Side-chain swaps in a minibinder against a RelE/ParE family toxin

The target, a bacterial type II toxin-antitoxin system RelE/ParE family toxin, has the sequence: MKLVIAEPAARDLAAIVDYVALDDPVAAERVFRGIVQAAERLTDFPALGHPGRHPETRELNLAGLPYLIVYQVGAGAVTILAVFHTSRDLVRALRDRMQKGS

The starting minibinder, 93 residues long, has the sequence: DIERLVRRLERLLRRNGVRGIPLNFDVDEDEDDEDREEERALAILRMRVDLYRRIYRRARRVIRDPRARRRLFRELAPILRDLFRAIRRAYRQ

Predicted structure:
Amino acid sequence: MKLVIAEPAARDLAAIVDYVALDDPVAAERVFRGIVQAAERLTDFPALGHPGRHPETRELNLAGLPYLIVYQVGAGAVTILAVFHTSRDLVRALRDRMQKGS
Amino acid sequence: DIERLVRRLERLLRRNGVRGIPLNFDVDEDEDDEDREEERALAILRMRVDLYRRIYRRARRVIRDPRARRRLFRELAPILRDLFRAIRRAYRQ
């Protein structure tokens, strides 16, 4: 399966990298790599996460990192829709993201 | 526009004593496949992360004060955001 990063999720990743790099640029690389590796595993194991809060989505909590990947499984591709820090109000964050539409 | 942002970045780095960071971005090779376009977003993010890492390695050597390094990275972030947005747009034309 292919891994697809939706534009909003790419913006999420960029913001995470920028934020972490302010305090620890080495940690920014580790965080980025950890998120990407988790996302890549979803192409082999798309059921690894759990059914998401939003219809037709799934969510994966990352081990060892405070992030949640929101994704969708299609015919031949896993699409990353969002990456949220788990300290956020995830119900509200996801609702706001999905109401912005496609 | 990319060229202007690269010059801003070079000026900021030089002003802080950080030199020798390669700033060429190889971005125009396979744009005709829409699936390839979405994979390109990840490649561009990787370029951004790698650039942060390279700048930090050099900055640790020449800027001993952690507050000064943090200030540099605070100034870098908006330039890099604009730069990588411009690089992304160049792919999408």
């Amino acid at each position: 399966m292919k891994l697809v990063i939706a534009e909003p999720a790419a913006r999420d990743l960029a913001a995470i990298v920028d934020y972490v790099a302010l305090d620890d640029p080495v940690a920014a690389e580790r965080v980025f790599r950890g998120i990407v590796q988790a996302a890549e595993r979803l192409t082999d194991f798309p059921a690894l996460g759990h059914p998401g809060r939003h219809p037709e989505t799934r969510e994966l909590n990352l081990a060892g990192l405070p992030y949640l990947i929101v994704y969708q499984v299609g015919a031949g591709a896993v699409t990353i829709l969002a990456v949220f820090h788990t300290s956020r109000d995830l119900v509200r964050a996801l609702r706001d993201r999905m109401q912005k539409g496609s | 526009d990319i060229e202007r942002l690269v010059r801003r970045l070079e000026r900021l780095l030089r002003r802080n004593g950080v030199r020798g960071i390669p700033l060429n971005f190889d971005v125009d090779e396979d744009e005709d496949d829409e699936d390839r376009e979405e994979e390109r977003a990840l490649a561009i993010l990787r370029m951004r992360v790698d650039l942060y890492r390279r700048i930090y390695r050099r900055a640790r050597r020449v800027i001993r004060d952690p507050r000064a390094r943090r200030r540099l990275f605070r100034e870098l972030a908006p330039i890099l955001r604009d730069l990588f947005r411009a690089i992304r747009r160049a792919y999408r034309q």

The site is largely helical, with target strand residues K2 to I5 along one edge. It offers nonpolar side chains, including A10, L13, A14, V17, L22, P25, F32 and V36, among the acidic E7, D18, D23 and E29. The binder meets this surface with its second and third helices. All structures and binding effects described here are computed predictions, not experimental findings. Each design is compared with its parent, the best design up to that point.

The first design carries A77V, and predicted binding improves greatly. In the binder's third helix, A77 only grazes target D18, whereas valine rests against both D18 and L22. Binder R48 also gains a hydrogen bond to the backbone of target A14. The slightly larger nonpolar side chain probably fills space that alanine leaves open. This design becomes the parent.

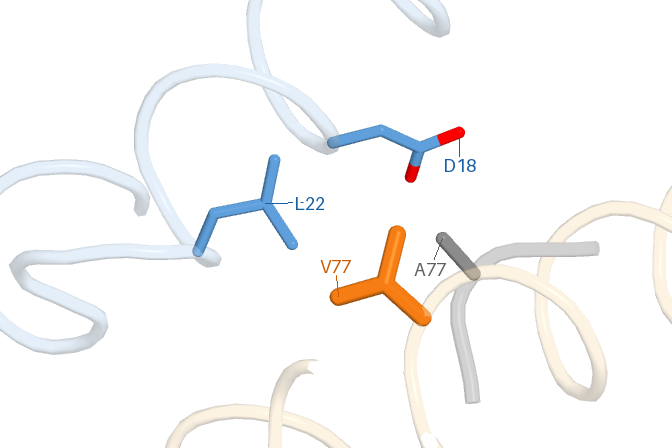
A77V beside target D18 and L22, with the old side chain in gray, the new one in orange and target residues in blue. Throughout, dashed lines are the polar contacts of just the one model drawn; the text counts only contacts that most of the models share.

L45A+R88L is predicted to weaken binding sharply. Binder L45, in the second helix, lies against target A10, L13, A14 and F32, of which alanine reaches only F32. In the third helix, L88 gives up the salt bridge to target E7. Lost nonpolar burial and lost charge pairing are both plausible causes, and the parent stays.

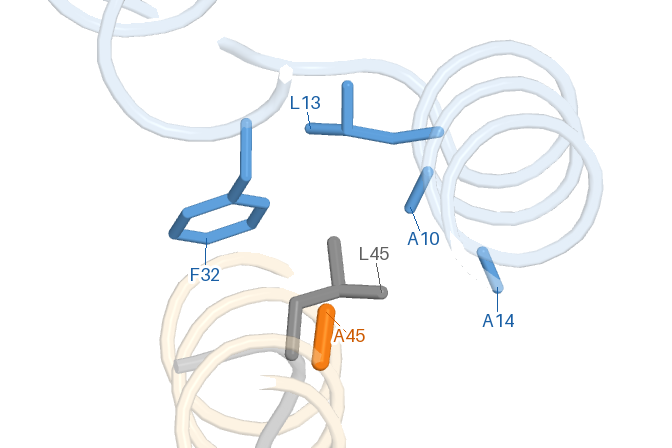
L45A with target A10, L13, A14 and F32.

The E38D+Y56I change hurts modelled binding badly and is dropped. Binder residue 38 still touches target V4, but farther along the second helix, isoleucine keeps the tyrosine's contact with target P25 and loses V26. The hydrogen bond from binder R48 to the target backbone also disappears. Isoleucine may lack the ring's reach, although neither swap is tested alone.

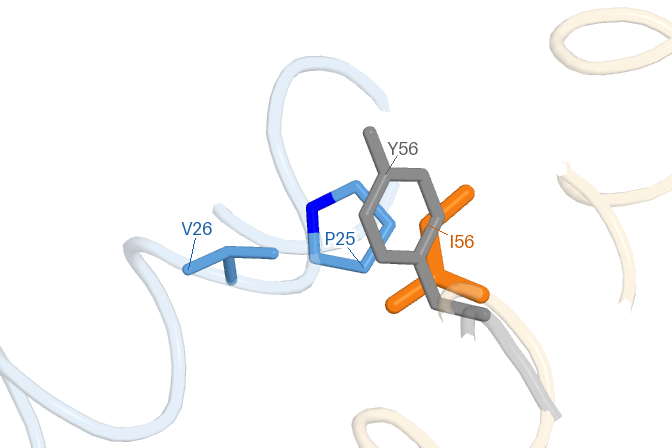
Y56I with target P25 and V26.

The E38Y+R92H change seems to do little to predicted binding. Binder residue 38 shifts along the target strand from V4 to L3 and I5, while histidine in the binder's terminal loop loses the salt bridge from R92 to target E7. Elsewhere, binder Y52 gains packing against target D18, and binder L45 leaves target A10. These gains and losses may cancel, and neither swap is kept.

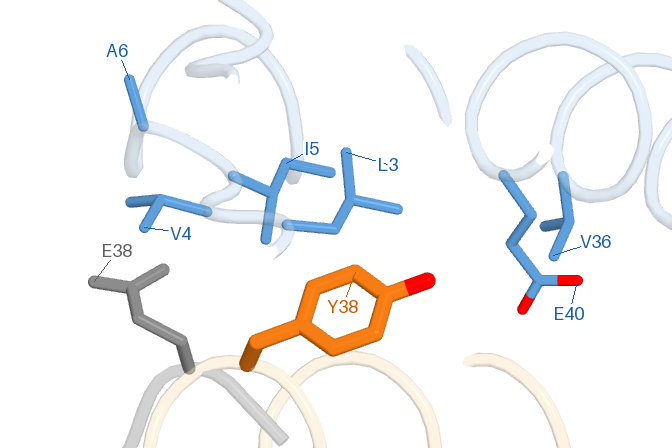
E38Y with target L3, V4, I5, A6, V36 and E40.

For binding to the target, R48Y is predicted to be very harmful. From the second helix, arginine forms a salt bridge with target D18 and a hydrogen bond to the A14 backbone. Tyrosine touches both residues but replaces those bonds with a hydrogen bond to D18. A neutral hydroxyl is apparently a poor substitute for positive charge here, even though binder F84 now reaches target A14. The parent keeps R48.

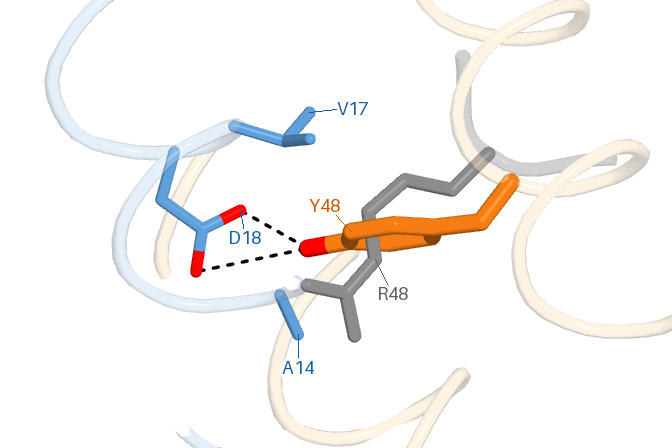
R48Y with target A14, V17 and D18.

If E29V+A41I is applied to the binder, binding is expected to go up. Binder loop residue 29 makes no lasting target contact before or after. In the second helix, I41 reaches target I5 where alanine had no stable partner. Binder E34 gains a salt bridge to target K2, and binder Y52 packs against target D18, while the binder loses its L45 contact with target A10 and its R48 hydrogen bond to the target backbone. Added nonpolar packing at the strand is a reasonable explanation, but the gain belongs to the pair. Both swaps join A77V in the new parent.

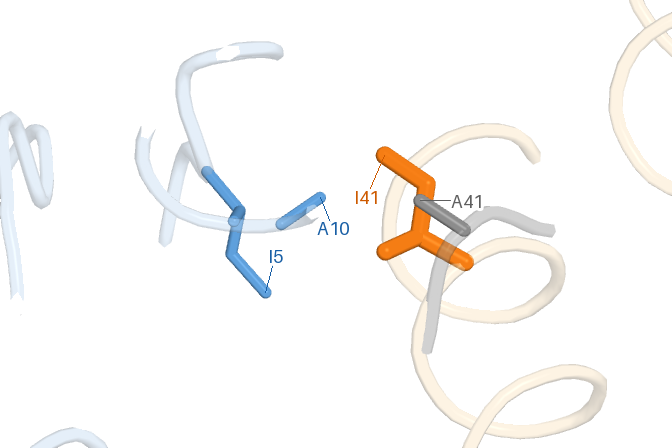
A41I with target I5 and A10.

The next design carries L42I, and predicted binding holds. This second-helix residue keeps target I5 but loses V36. The site appears to tolerate a differently branched side chain of the same size, and the parent is unchanged.

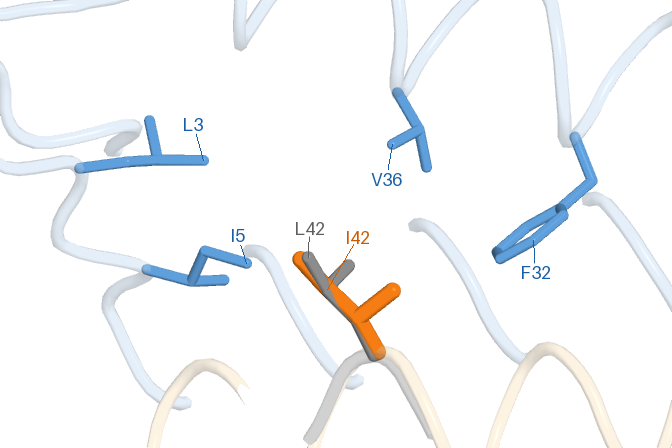
L42I with target L3, I5, F32 and V36.

In the calculations, E38D+V77E weakens binding greatly. Binder residue 38 moves from target V4 to L3 and I5, and the bridge from binder E34 to target K2 breaks. E77 loses target L22 and brings its negative charge close to target D18. Repulsion probably contributes, although the swaps cannot be separated, and both are discarded.

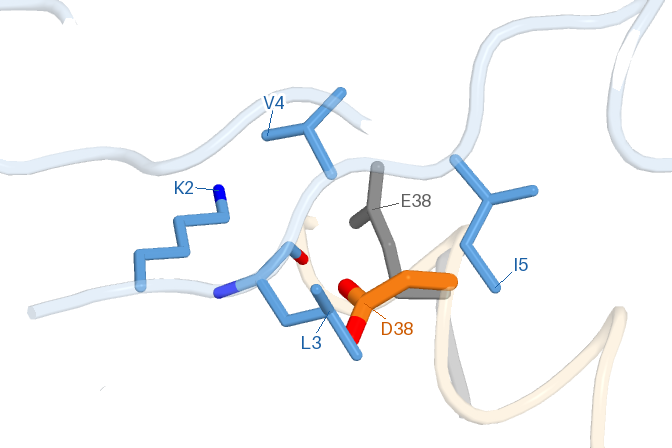
E38D with target K2, L3, V4 and I5.

The F73L+R74E change is roughly neutral for predicted binding. In the third helix, L73 retains target P25 and adds L22, and E74 lies against L22, which arginine only brushed. Binder R48 and R53 gain packing against target V17 and E29, respectively, while binder Y56 loses target V26. The added contacts bring no clear benefit, so the parent stands.

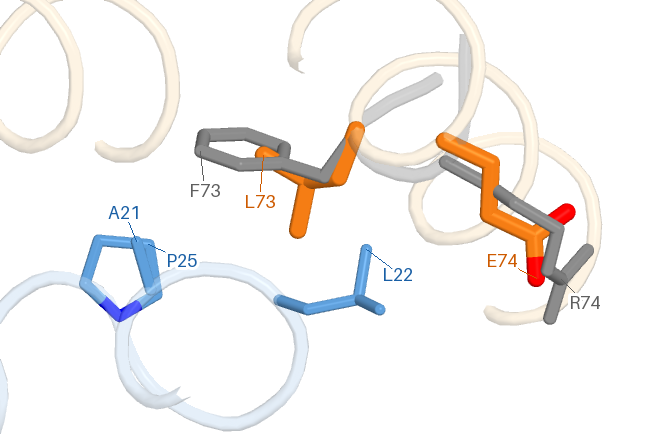
F73L+R74E with target A21, L22 and P25.

The V77H+R88H change seems to hurt considerably in the predictions. H77 still touches target D18 and L22, but H88 only skims target E7, without the salt bridge. Binder I41 gains target A10, and binder R48 loses target A14. A bulky polar ring may suit position 77 poorly, the missing charge pair may matter, or both. Neither swap is retained.

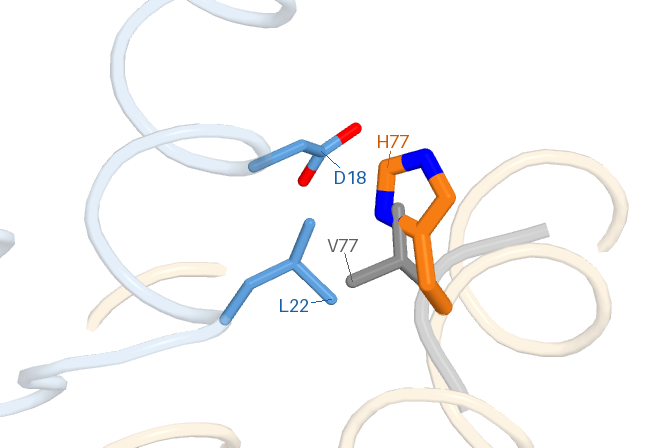
V77H with target D18 and L22.

For computed binding, R46L+V49I is of little consequence and is not adopted. Both second-helix positions keep their target partners, F32 for residue 46 and V17, E29 and F32 for residue 49. Binder L42 gains target F32, while binder R48 loses target A14. The new nonpolar side chains seem to cover this patch about as well as the old ones.

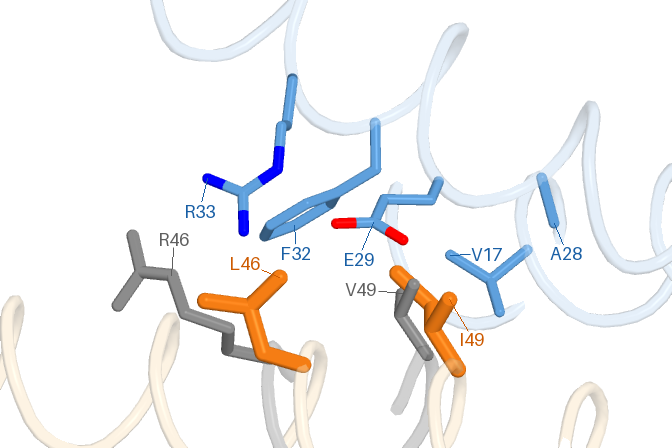
R46L+V49I with target V17, A28, E29, F32 and R33.

If R46L+R74E is applied, binding is expected to stay flat. Binder L46 again touches target F32, and binder E74 settles against target L22. Neither arginine's charge appears necessary beside these nonpolar partners. The parent remains.

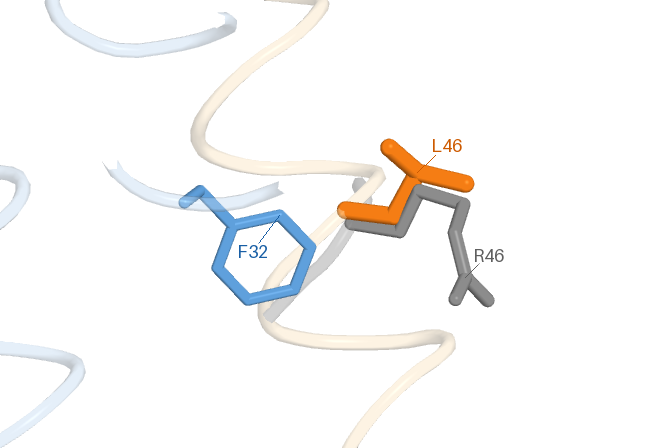
R46L with target F32.

With R53K in the second helix, predicted binding holds. Lysine preserves the salt bridge to target E29 and also packs against it, suggesting that either positive side chain serves. The parent keeps arginine.

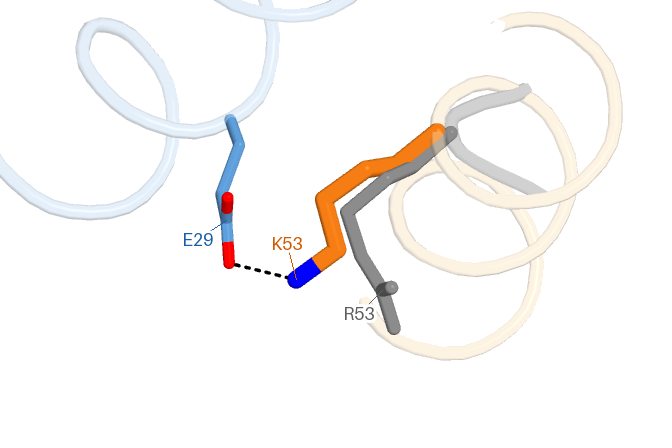
R53K with target E29.

R46S+R70Y is predicted to leave binding about the same. Even serine at binder position 46 touches target F32. In the third helix, Y70 trades a salt bridge with target D23 for contact with L22. Binder V77 loses that leucine, and binder E34 loses target K2. The interface apparently absorbs these exchanges, which are not carried forward.

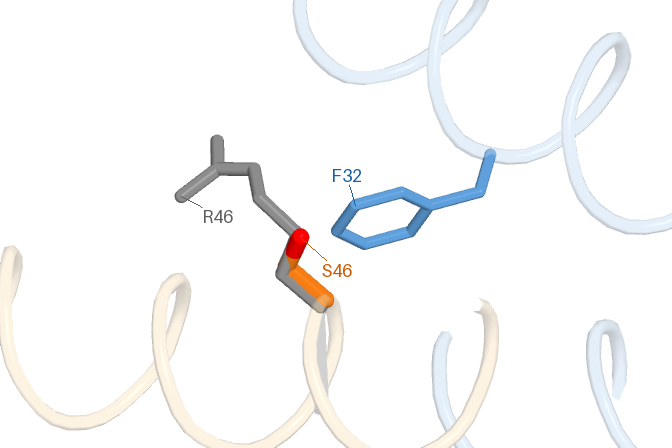
R46S with target F32.

The E34Y+L42V change hurts predicted binding. Tyrosine in the binder loop loses the bridge to target K2 and finds no stable replacement. Where binder L42 packs against target I5 and V36, valine only grazes them and F32. The preceding design loses the same bridge without clear cost, which hints at looser packing as a cause but does not isolate it. The parent is retained.

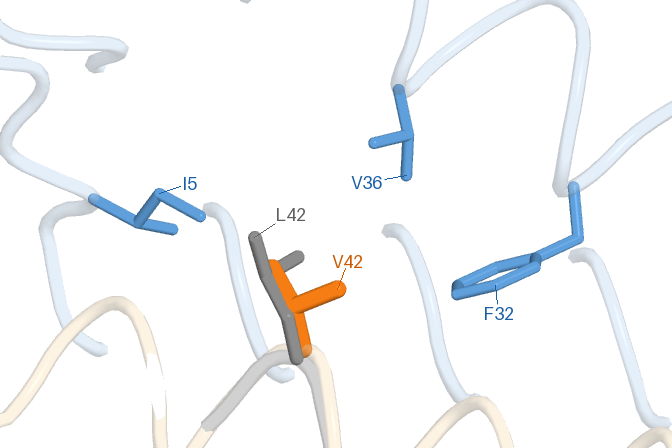
L42V with target I5, F32 and V36.

R74E alone seems to do next to nothing to modelled binding. Binder E74 and R70 both come to rest against target L22, while the bridge from binder E34 to target K2 is lost. This agrees with the earlier pairs containing R74E, and the swap is left out.

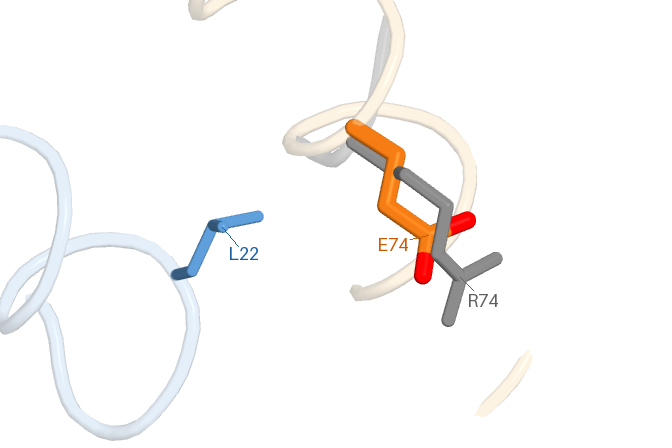
R74E with target L22.

For binding to the target, R46M+R48F is predicted to be very harmful, and the parent stands. In the parent, R46 touches target F32, and R48 touches target A14 and pairs with D18. The variant cannot be placed reliably on the target, so no new contacts explain the result. Losing the charge at 48 would fit the R48Y outcome and the tolerance seen at 46, but this remains an inference.

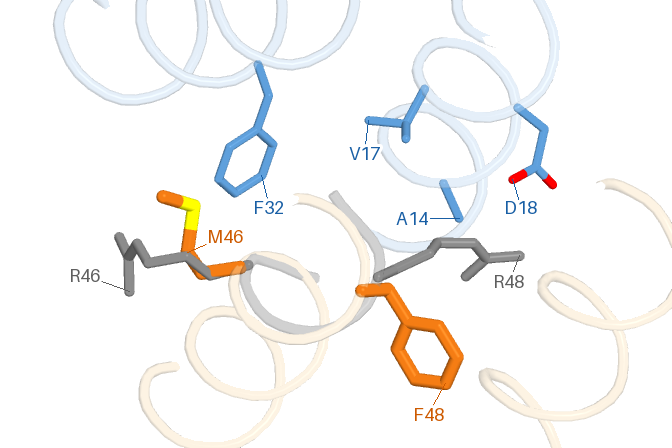
R46M+R48F laid onto the parent's pose, with target A14, V17, D18 and F32.

The best design overall carries E29V+A41I+A77V and is predicted to bind far better than the start. Its sequence is: DIERLVRRLERLLRRNGVRGIPLNFDVDVDEDDEDREEERILAILRMRVDLYRRIYRRARRVIRDPRARRRLFRELVPILRDLFRAIRRAYRQ

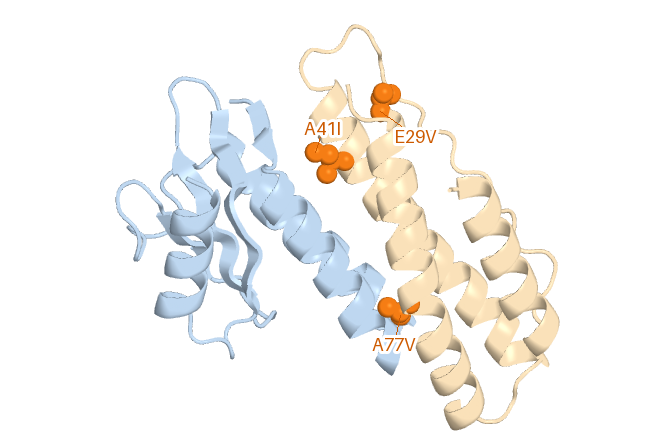
The final complex, with the target in pale blue, the binder in pale orange and side chains that differ from the start as orange spheres.

The predictions favor a binder that covers this target's nonpolar surface and sets positive charges beside its acidic residues. In the confidently modelled final interface, binder I41, L42, L45 and V49 cover target I5, L13, A14, V17, F32 and V36, and binder Y52 and Y56 extend the contact to target A21, P25 and V26. The clearest preferences, each isolated by a single swap, lie around target D18: a compact nonpolar valine at binder position 77, and arginine over tyrosine at 48. Paired swaps give less direct support for isoleucine at 41, a leucine-sized side chain at 42, leucine at 45, tyrosine at 56 and arginine at 88, opposite target E7.

Binder position 53 accepts lysine or arginine opposite target E29, while 46, 49, 70, 73 and 74 tolerate the replacements tried. The predictions argue against an aromatic residue at 48 and, with the uncertainty of paired swaps, against an acid or a bulky polar ring at 77, shorter side chains at 42, 45 and 56, and loss of the positive charge at 88.